A binder at this site has to cover a largely nonpolar stretch of β-strands, rich in valine, leucine and isoleucine, while accommodating the charged side chains around it. The target is a cupin type-2 domain-containing protein from a Rhodospirillaceae bacterium. All structures here are computed, and every statement about binding comes from a prediction rather than a measurement.

Target sequence: MTHALAHTYDVSEREMIVETRDVRVHTLLLTAGQTIPWHKHSNVDDTFLCMTGKMTIRTDSEDAEISLKPGERYTAPAGVGHFVEPATDEGTKFLLIQAVGQHDYIPLDDPA

Starting design, a helical minibinder of 78 residues: RRLSLTKKEIYERVQAAMKPNPKIPPEIAENFLELALDLQDIAEKGLERGDPEDIKAVEKVIKLLFDWFEDFYEKEFR

Folding the sequences together gives this model.
Amino acid sequence: MTHALAHTYDVSEREMIVETRDVRVHTLLLTAGQTIPWHKHSNVDDTFLCMTGKMTIRTDSEDAEISLKPGERYTAPAGVGHFVEPATDEGTKFLLIQAVGQHDYIPLDDPA
Amino acid sequence: RRLSLTKKEIYERVQAAMKPNPKIPPEIAENFLELALDLQDIAEKGLERGDPEDIKAVEKVIKLLFDWFEDFYEKEFR
């Protein structure tokens, strides 16, 4: 079964580690210039764990900008818009845990 | 149906990984422990709902995180 988010945006590597109705876990590699565009989820939280490089997560909440080094994590709660990019030209690889609940992908316009 | 990786085992594995690597900053080890325990809570909720695939999925992720944790911190903080 192909998920609705497969190839929603360009990534250099994506590996789905586990996938159930309620839980999705995968790794992504973003190289320079690749981003996860602004979006949100209705039901699941997105938890990011930086594995290599350095990543920046922007949100439309009070946590407007989060930087992660390897070993650091952040959870974007359901309903919160967020955007992800490598913090440096080296790129970043990270683990993305999407749980618990039915997955969707709601694109958002760039905020002002 | 039983969880293959208990909260006690998660705690013990984190402590075991920290013991030979005393340079690991305590806050990073605590962050990893909290993530692993949060994942175990998801598995417990799956067990309560009778959803064994969620249990197996989360336990697989927790084991992969431990493998990564041991390898990463050995390289960075040794």

Helices 2 and 3 of the binder lie across the strands. Each variant is built on the working design, the best so far, and compared with it. Mutations are always in the binder.

## Variant 1: D54A

D54A, in helix 3, is predicted to bind much better. Asp54 hydrogen-bonds to target Thr20 but sits close to the like charge of target Asp22. Alanine only grazes target Thr20 and Val23. Elsewhere, binder Ile42 gains contact with target Ala99, Lys45 with target Val100, and Arg49 forms a backbone hydrogen bond with target Arg21. Relieving the repulsion probably outweighs the lost hydrogen bond and lets helix 2 settle. This becomes the working design.

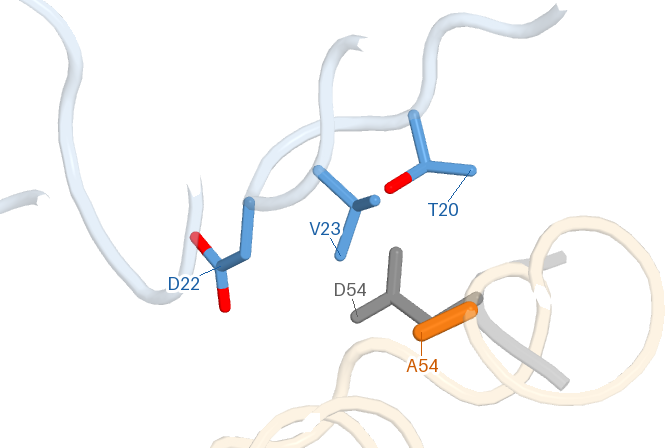
D54A beside target Thr20, Asp22 and Val23, with the old side chain gray, the new one orange and target residues blue. Only one of the repeated predictions is pictured each time, with dashes for its possible hydrogen bonds; the text goes by what most predictions agree on, which may be fewer bonds.

## Variant 2: R49E, A57D

With R49E and A57D, the design is expected to be a far weaker binder. Arg49, in helix 2, forms a salt bridge with target Asp22, and Ala57, in helix 3, rests on target Val18. The variant has no reliable pose, so its contacts cannot be read. One carboxylate could repel Asp22 and the other could be buried against valine, but their effects cannot be separated. Both are dropped.

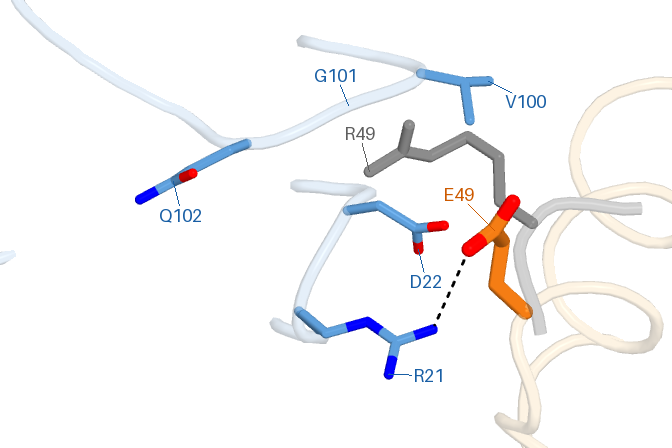
R49E with target Arg21, Asp22, Val100, Gly101 and Gln102.

## Variant 3: L35Y, R49Q, V61R

The combination of L35Y, R49Q and V61R is predicted to bind much worse. In the working design, Leu35 of helix 2 touches target Leu49 and Arg73, Arg49 pairs with target Asp22, and Val61 of helix 3 meets target Val18 and Val25. The binder now adopts a different pose, in which none of the new residues holds a contact. A long, charged arginine in place of a small residue between valines is a plausible cause, though untested alone. The working design stands.

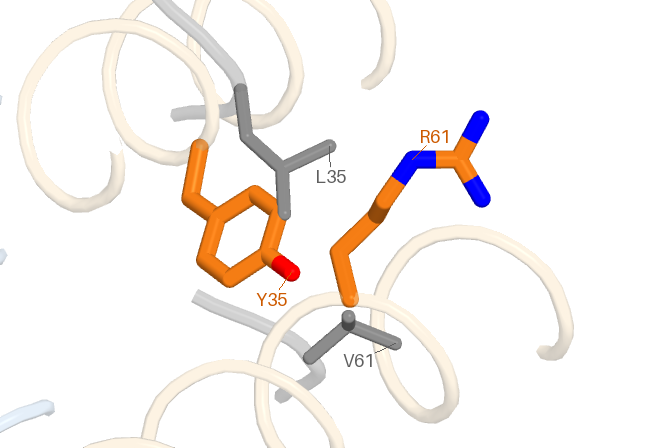
L35Y and V61R, with the old binder laid onto the new pose.

## Variant 4: A57G

A57G leaves predicted binding about the same. Without the methyl group, position 57 hardly reaches target Val18. Binder Lys60 shifts its packing from Val18 to target Ile17, and Asn31 loses a backbone hydrogen bond with target Arg73. The methyl appears dispensable, but removing it gains nothing, so alanine stays.

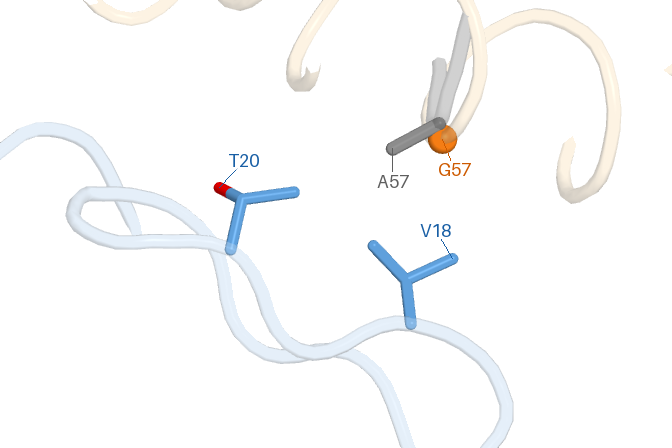
A57G near target Val18 and Thr20.

## Variant 5: L65M, F72L

L65M and F72L, both in helix 3, are expected to bind about as well as the working design. Leu65 lies against target Leu95, and Phe72 against target Pro70. Their replacements make only light contact, while binder Leu35 picks up target Ile97, which may compensate. Neither mutation is kept.

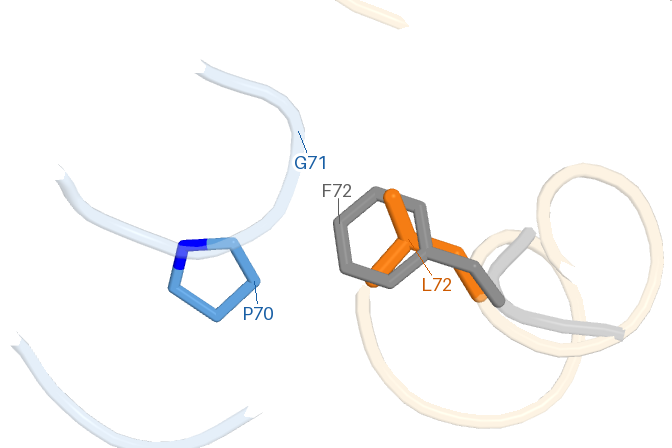
F72L beside target Pro70 and Gly71.

## Variant 6: L65A

Predicted binding is essentially unchanged by L65A. Alanine is too short to reach target Leu95, but binder Leu64 takes up that contact. Binder Phe32 replaces Leu35 against target Leu49, and Lys60 gains target Ile17. Neighboring side chains seem able to cover for the missing leucine. The working design keeps Leu65.

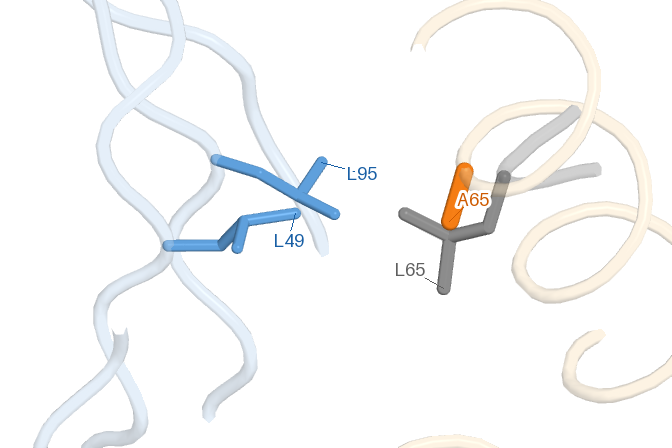
L65A with target Leu49 and Leu95.

## Variant 7: L35Q

L35Q is expected to be neither a stronger nor a weaker binder. Glutamine preserves leucine's contacts with target Leu49 and Arg73, reaches target Ile97, and hydrogen-bonds to Arg73. The new bond may just repay the cost of stripping water from an amide at this partly nonpolar spot. Leucine is retained.

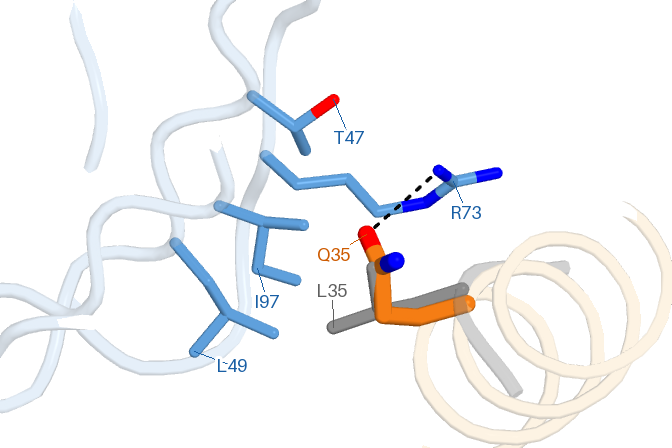
L35Q among target Thr47, Leu49, Arg73 and Ile97.

## Variant 8: L3F

L3F makes no appreciable difference to predicted binding. Position 3 lies in the binder's N-terminal loop, where neither leucine nor the larger phenylalanine stays in touch with the target. The mutation is set aside.

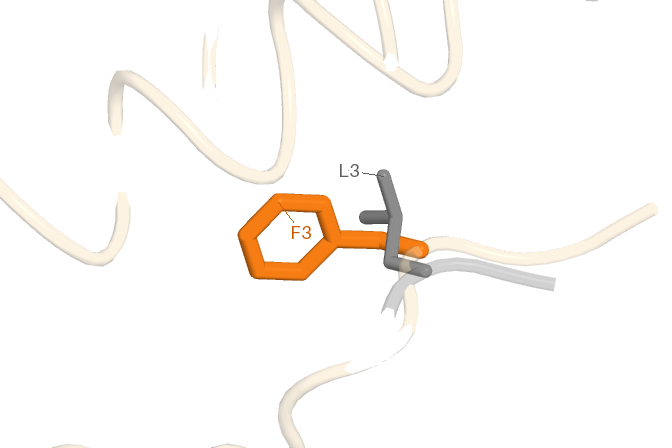
L3F, with no target residue near enough to show.

## Variant 9: Q15E, I28L

Together, Q15E and I28L are predicted to bind better. Position 15, in helix 1, has no lasting target contact as either residue. Position 28, in helix 2, lies against target Gly71 before and after. Leucine favors helices more than isoleucine does and may fit better over the glycine, but the contacts do not explain the gain or assign it to either mutation. Both enter the working design.

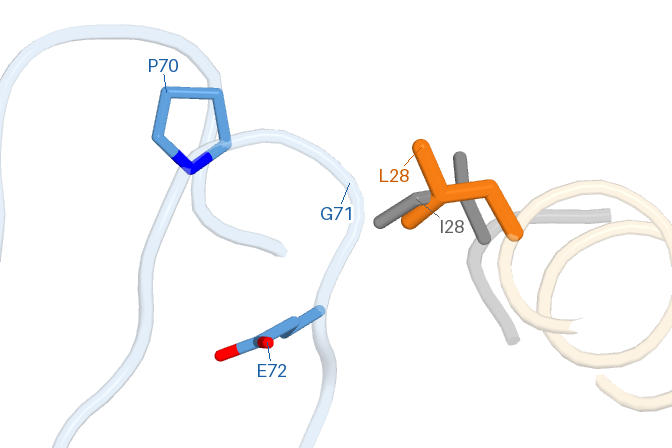
I28L next to target Pro70, Gly71 and Glu72.

## Variant 10: Y73A

Y73A is expected to be a stronger binder. Neither tyrosine nor alanine at this helix 3 position engages the target, and the only contact change is that binder Trp68 leaves target Gly71. That does not account for the improvement, which may be an indirect effect on how the helix sits. The mutation is carried forward.

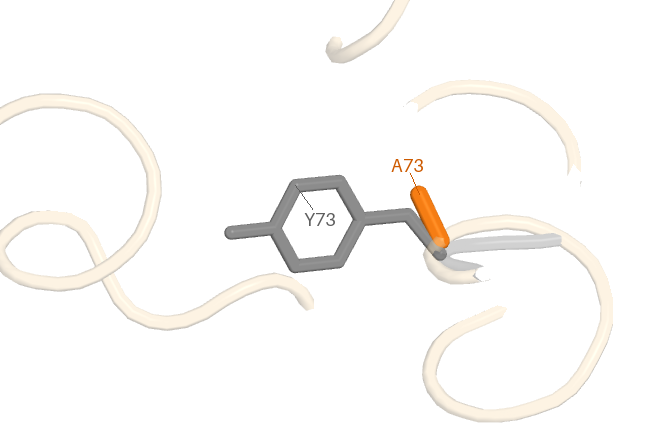
Y73A, with no target residue in range.

## Variant 11: R49L, W68F

The variant carrying R49L and W68F is predicted to bind worse. Leucine at binder position 49 keeps the backbone hydrogen bond with target Arg21 but loses the salt bridge and packing with target Asp22. Phe68, in helix 3, still touches target Leu49 and Met51, though with a smaller ring than tryptophan's. Either a nonpolar side chain beside a charged loop or thinner coverage of the hydrophobic patch could be responsible. Both mutations are discarded.

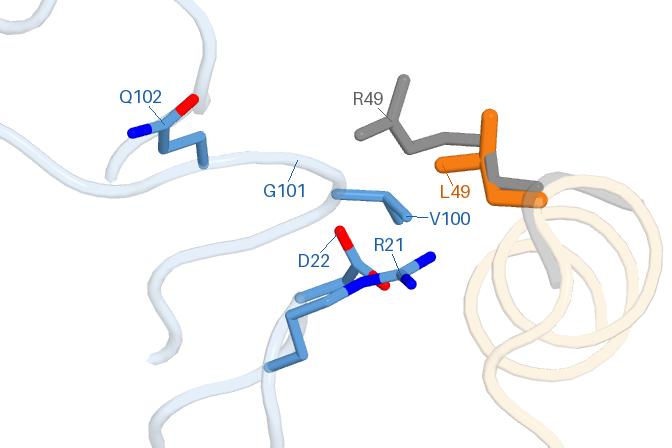
R49L with target Arg21, Asp22, Val100, Gly101 and Gln102.

## Variant 12: G46A

With G46A, in helix 2, expected binding holds level. Glycine brushes target Asp22 and Val100, and alanine adds an equally faint touch on target Val23. There seems to be room for a methyl group but little for it to grip. Glycine remains.

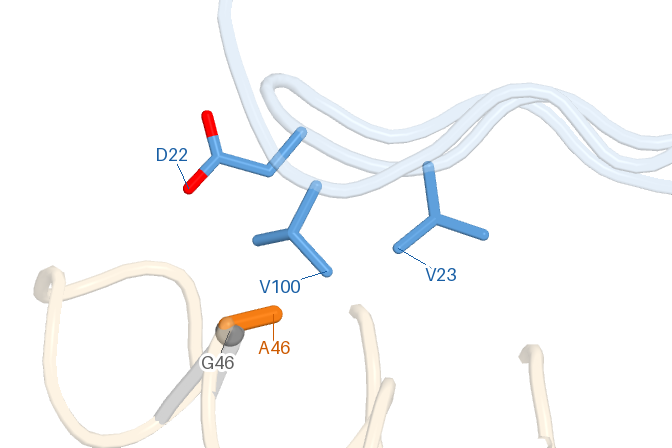
G46A near target Asp22, Val23 and Val100.

## Variant 13: R49K

R49K is predicted to bind about equally well. Lysine keeps the backbone hydrogen bond with target Arg21 and leans on target Val100. It gives up the salt bridge with target Asp22, but also avoids arginine's close approach to the positive charge of Arg21, so the changes may cancel. Arginine stays.

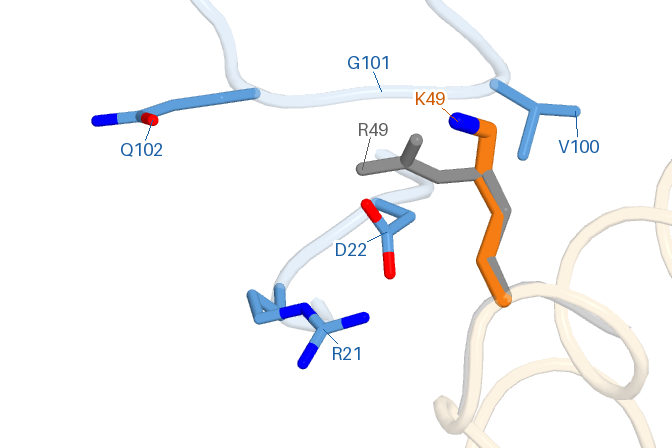
R49K with target Arg21, Asp22, Val100, Gly101 and Gln102.

## Variant 14: I10V

I10V has little effect on predicted binding. It trims one carbon from a helix 1 side chain that has no persistent target contact in either form. The working design is unchanged.

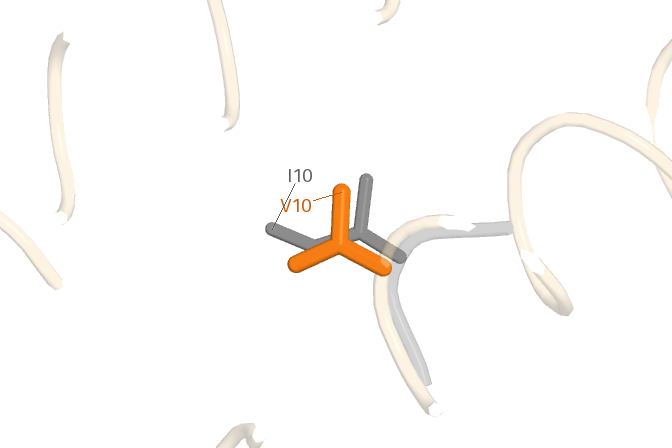
I10V, with no target residue close by.

## Variant 15: E53G

E53G is expected to be a binder of similar strength. Glu53, in helix 3, rests against target Thr20, which glycine scarcely reaches. That peripheral contact apparently contributes little. The mutation is not adopted.

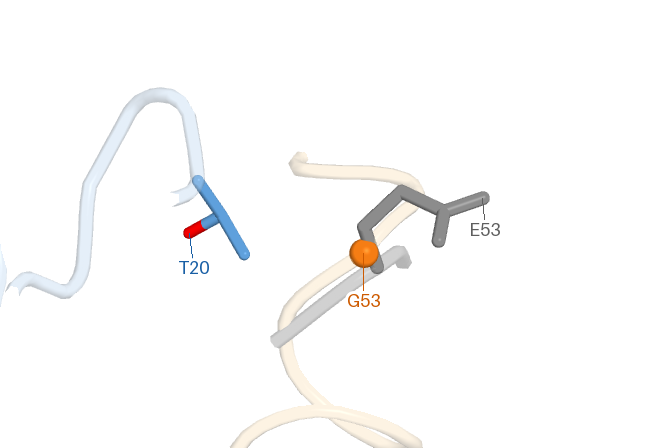
E53G beside target Thr20.

## Variant 16: R49N

Predicted binding stays about the same with R49N. Asparagine retains the backbone hydrogen bond with target Arg21 and replaces the salt bridge to target Asp22 with a neutral hydrogen bond. Taken with the lysine variant, this suggests that neither the salt bridge nor a positive charge is required here. The working design keeps Arg49.

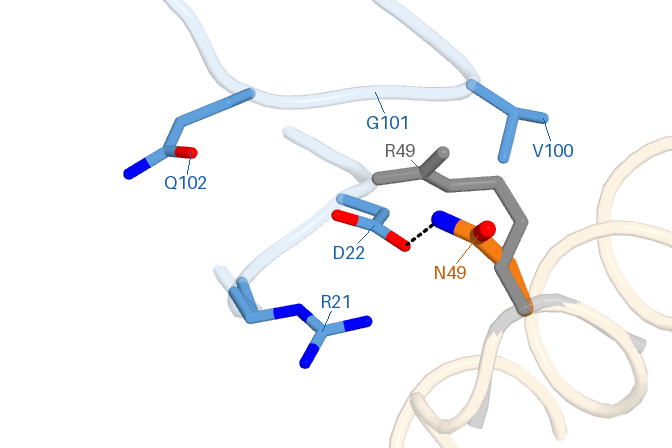
R49N with target Arg21, Asp22, Val100, Gly101 and Gln102.

## Variant 17: L5M, Y11R, A17I

L5M, Y11R and A17I together are expected to make a stronger binder. Position 5 is in the N-terminal loop and the other two are in helix 1. None makes a sustained target contact before or after, so the interface offers no explanation. They may alter the packing of the binder's own fold, and no single one can be credited. All three are kept.

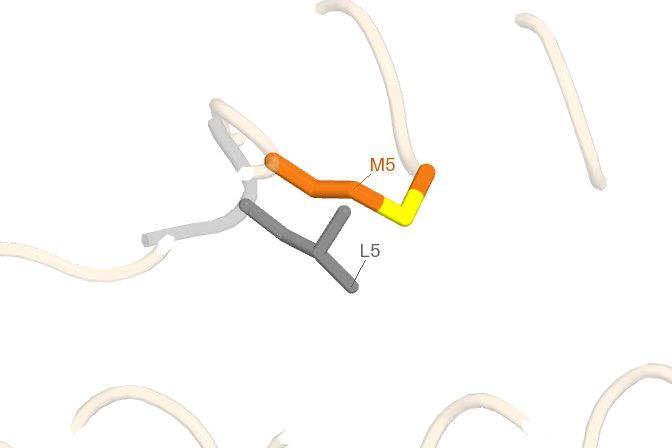
L5M, with no target residue near enough to show.

## The resulting design

Variant 17 is the best overall, carrying L5M, Y11R, Q15E, A17I, I28L, D54A and Y73A. It is predicted to bind far better than the starting design, and its interface is modelled with confidence.

Final sequence: RRLSMTKKEIRERVEAIMKPNPKIPPELAENFLELALDLQDIAEKGLERGDPEAIKAVEKVIKLLFDWFEDFAEKEFR

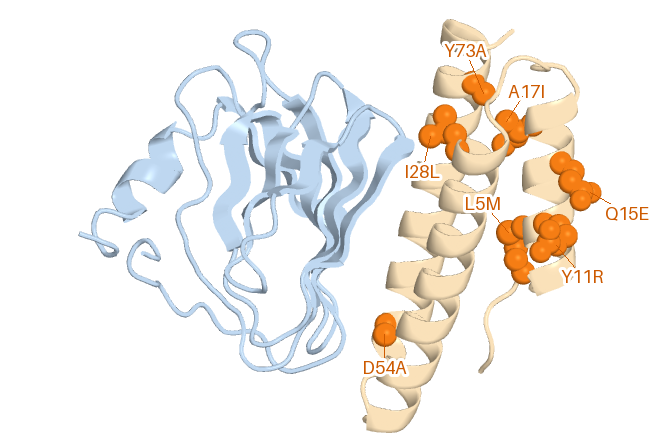
The final complex, with the target pale blue, the binder pale orange and side chains that differ from the start as orange spheres.

## What the target wants

The predictions favor two helices that present nonpolar side chains to the strands. On helix 2, Leu28 covers target Gly71, Leu35 meets target Leu49, Leu39 meets target Ile97, and Ile42 contacts target Val23, Ala99 and Val100. On helix 3, Ala57 and Val61 cover target Val18, Leu64 meets target Ile17, and Trp68 lies on target Leu49 and Met51. Leu65 and Phe72 extend this surface, but both tolerate smaller nonpolar residues.

Polar groups suit the rim. Binder Asn31 hydrogen-bonds to target Arg73 and Asp38 forms a salt bridge with it, while position 35 also accepts glutamine. At the opposite edge, binder Asp51 hydrogen-bonds to the target's Thr20–Asp22 loop, and position 49 does equally well with arginine, lysine or asparagine.

The clearest preference is for alanine over aspartate at binder position 54, close to target Asp22. Acid is not excluded from that whole edge, since Asp51 remains, but adding more looks risky. The predictions also argue against charges at positions 57 and 61, over the target's valines, and against pairing leucine at 49 with a smaller ring at 68, although these warnings rest on combined mutations. Positions away from the interface are worth varying too, since some improve predicted binding without touching the target.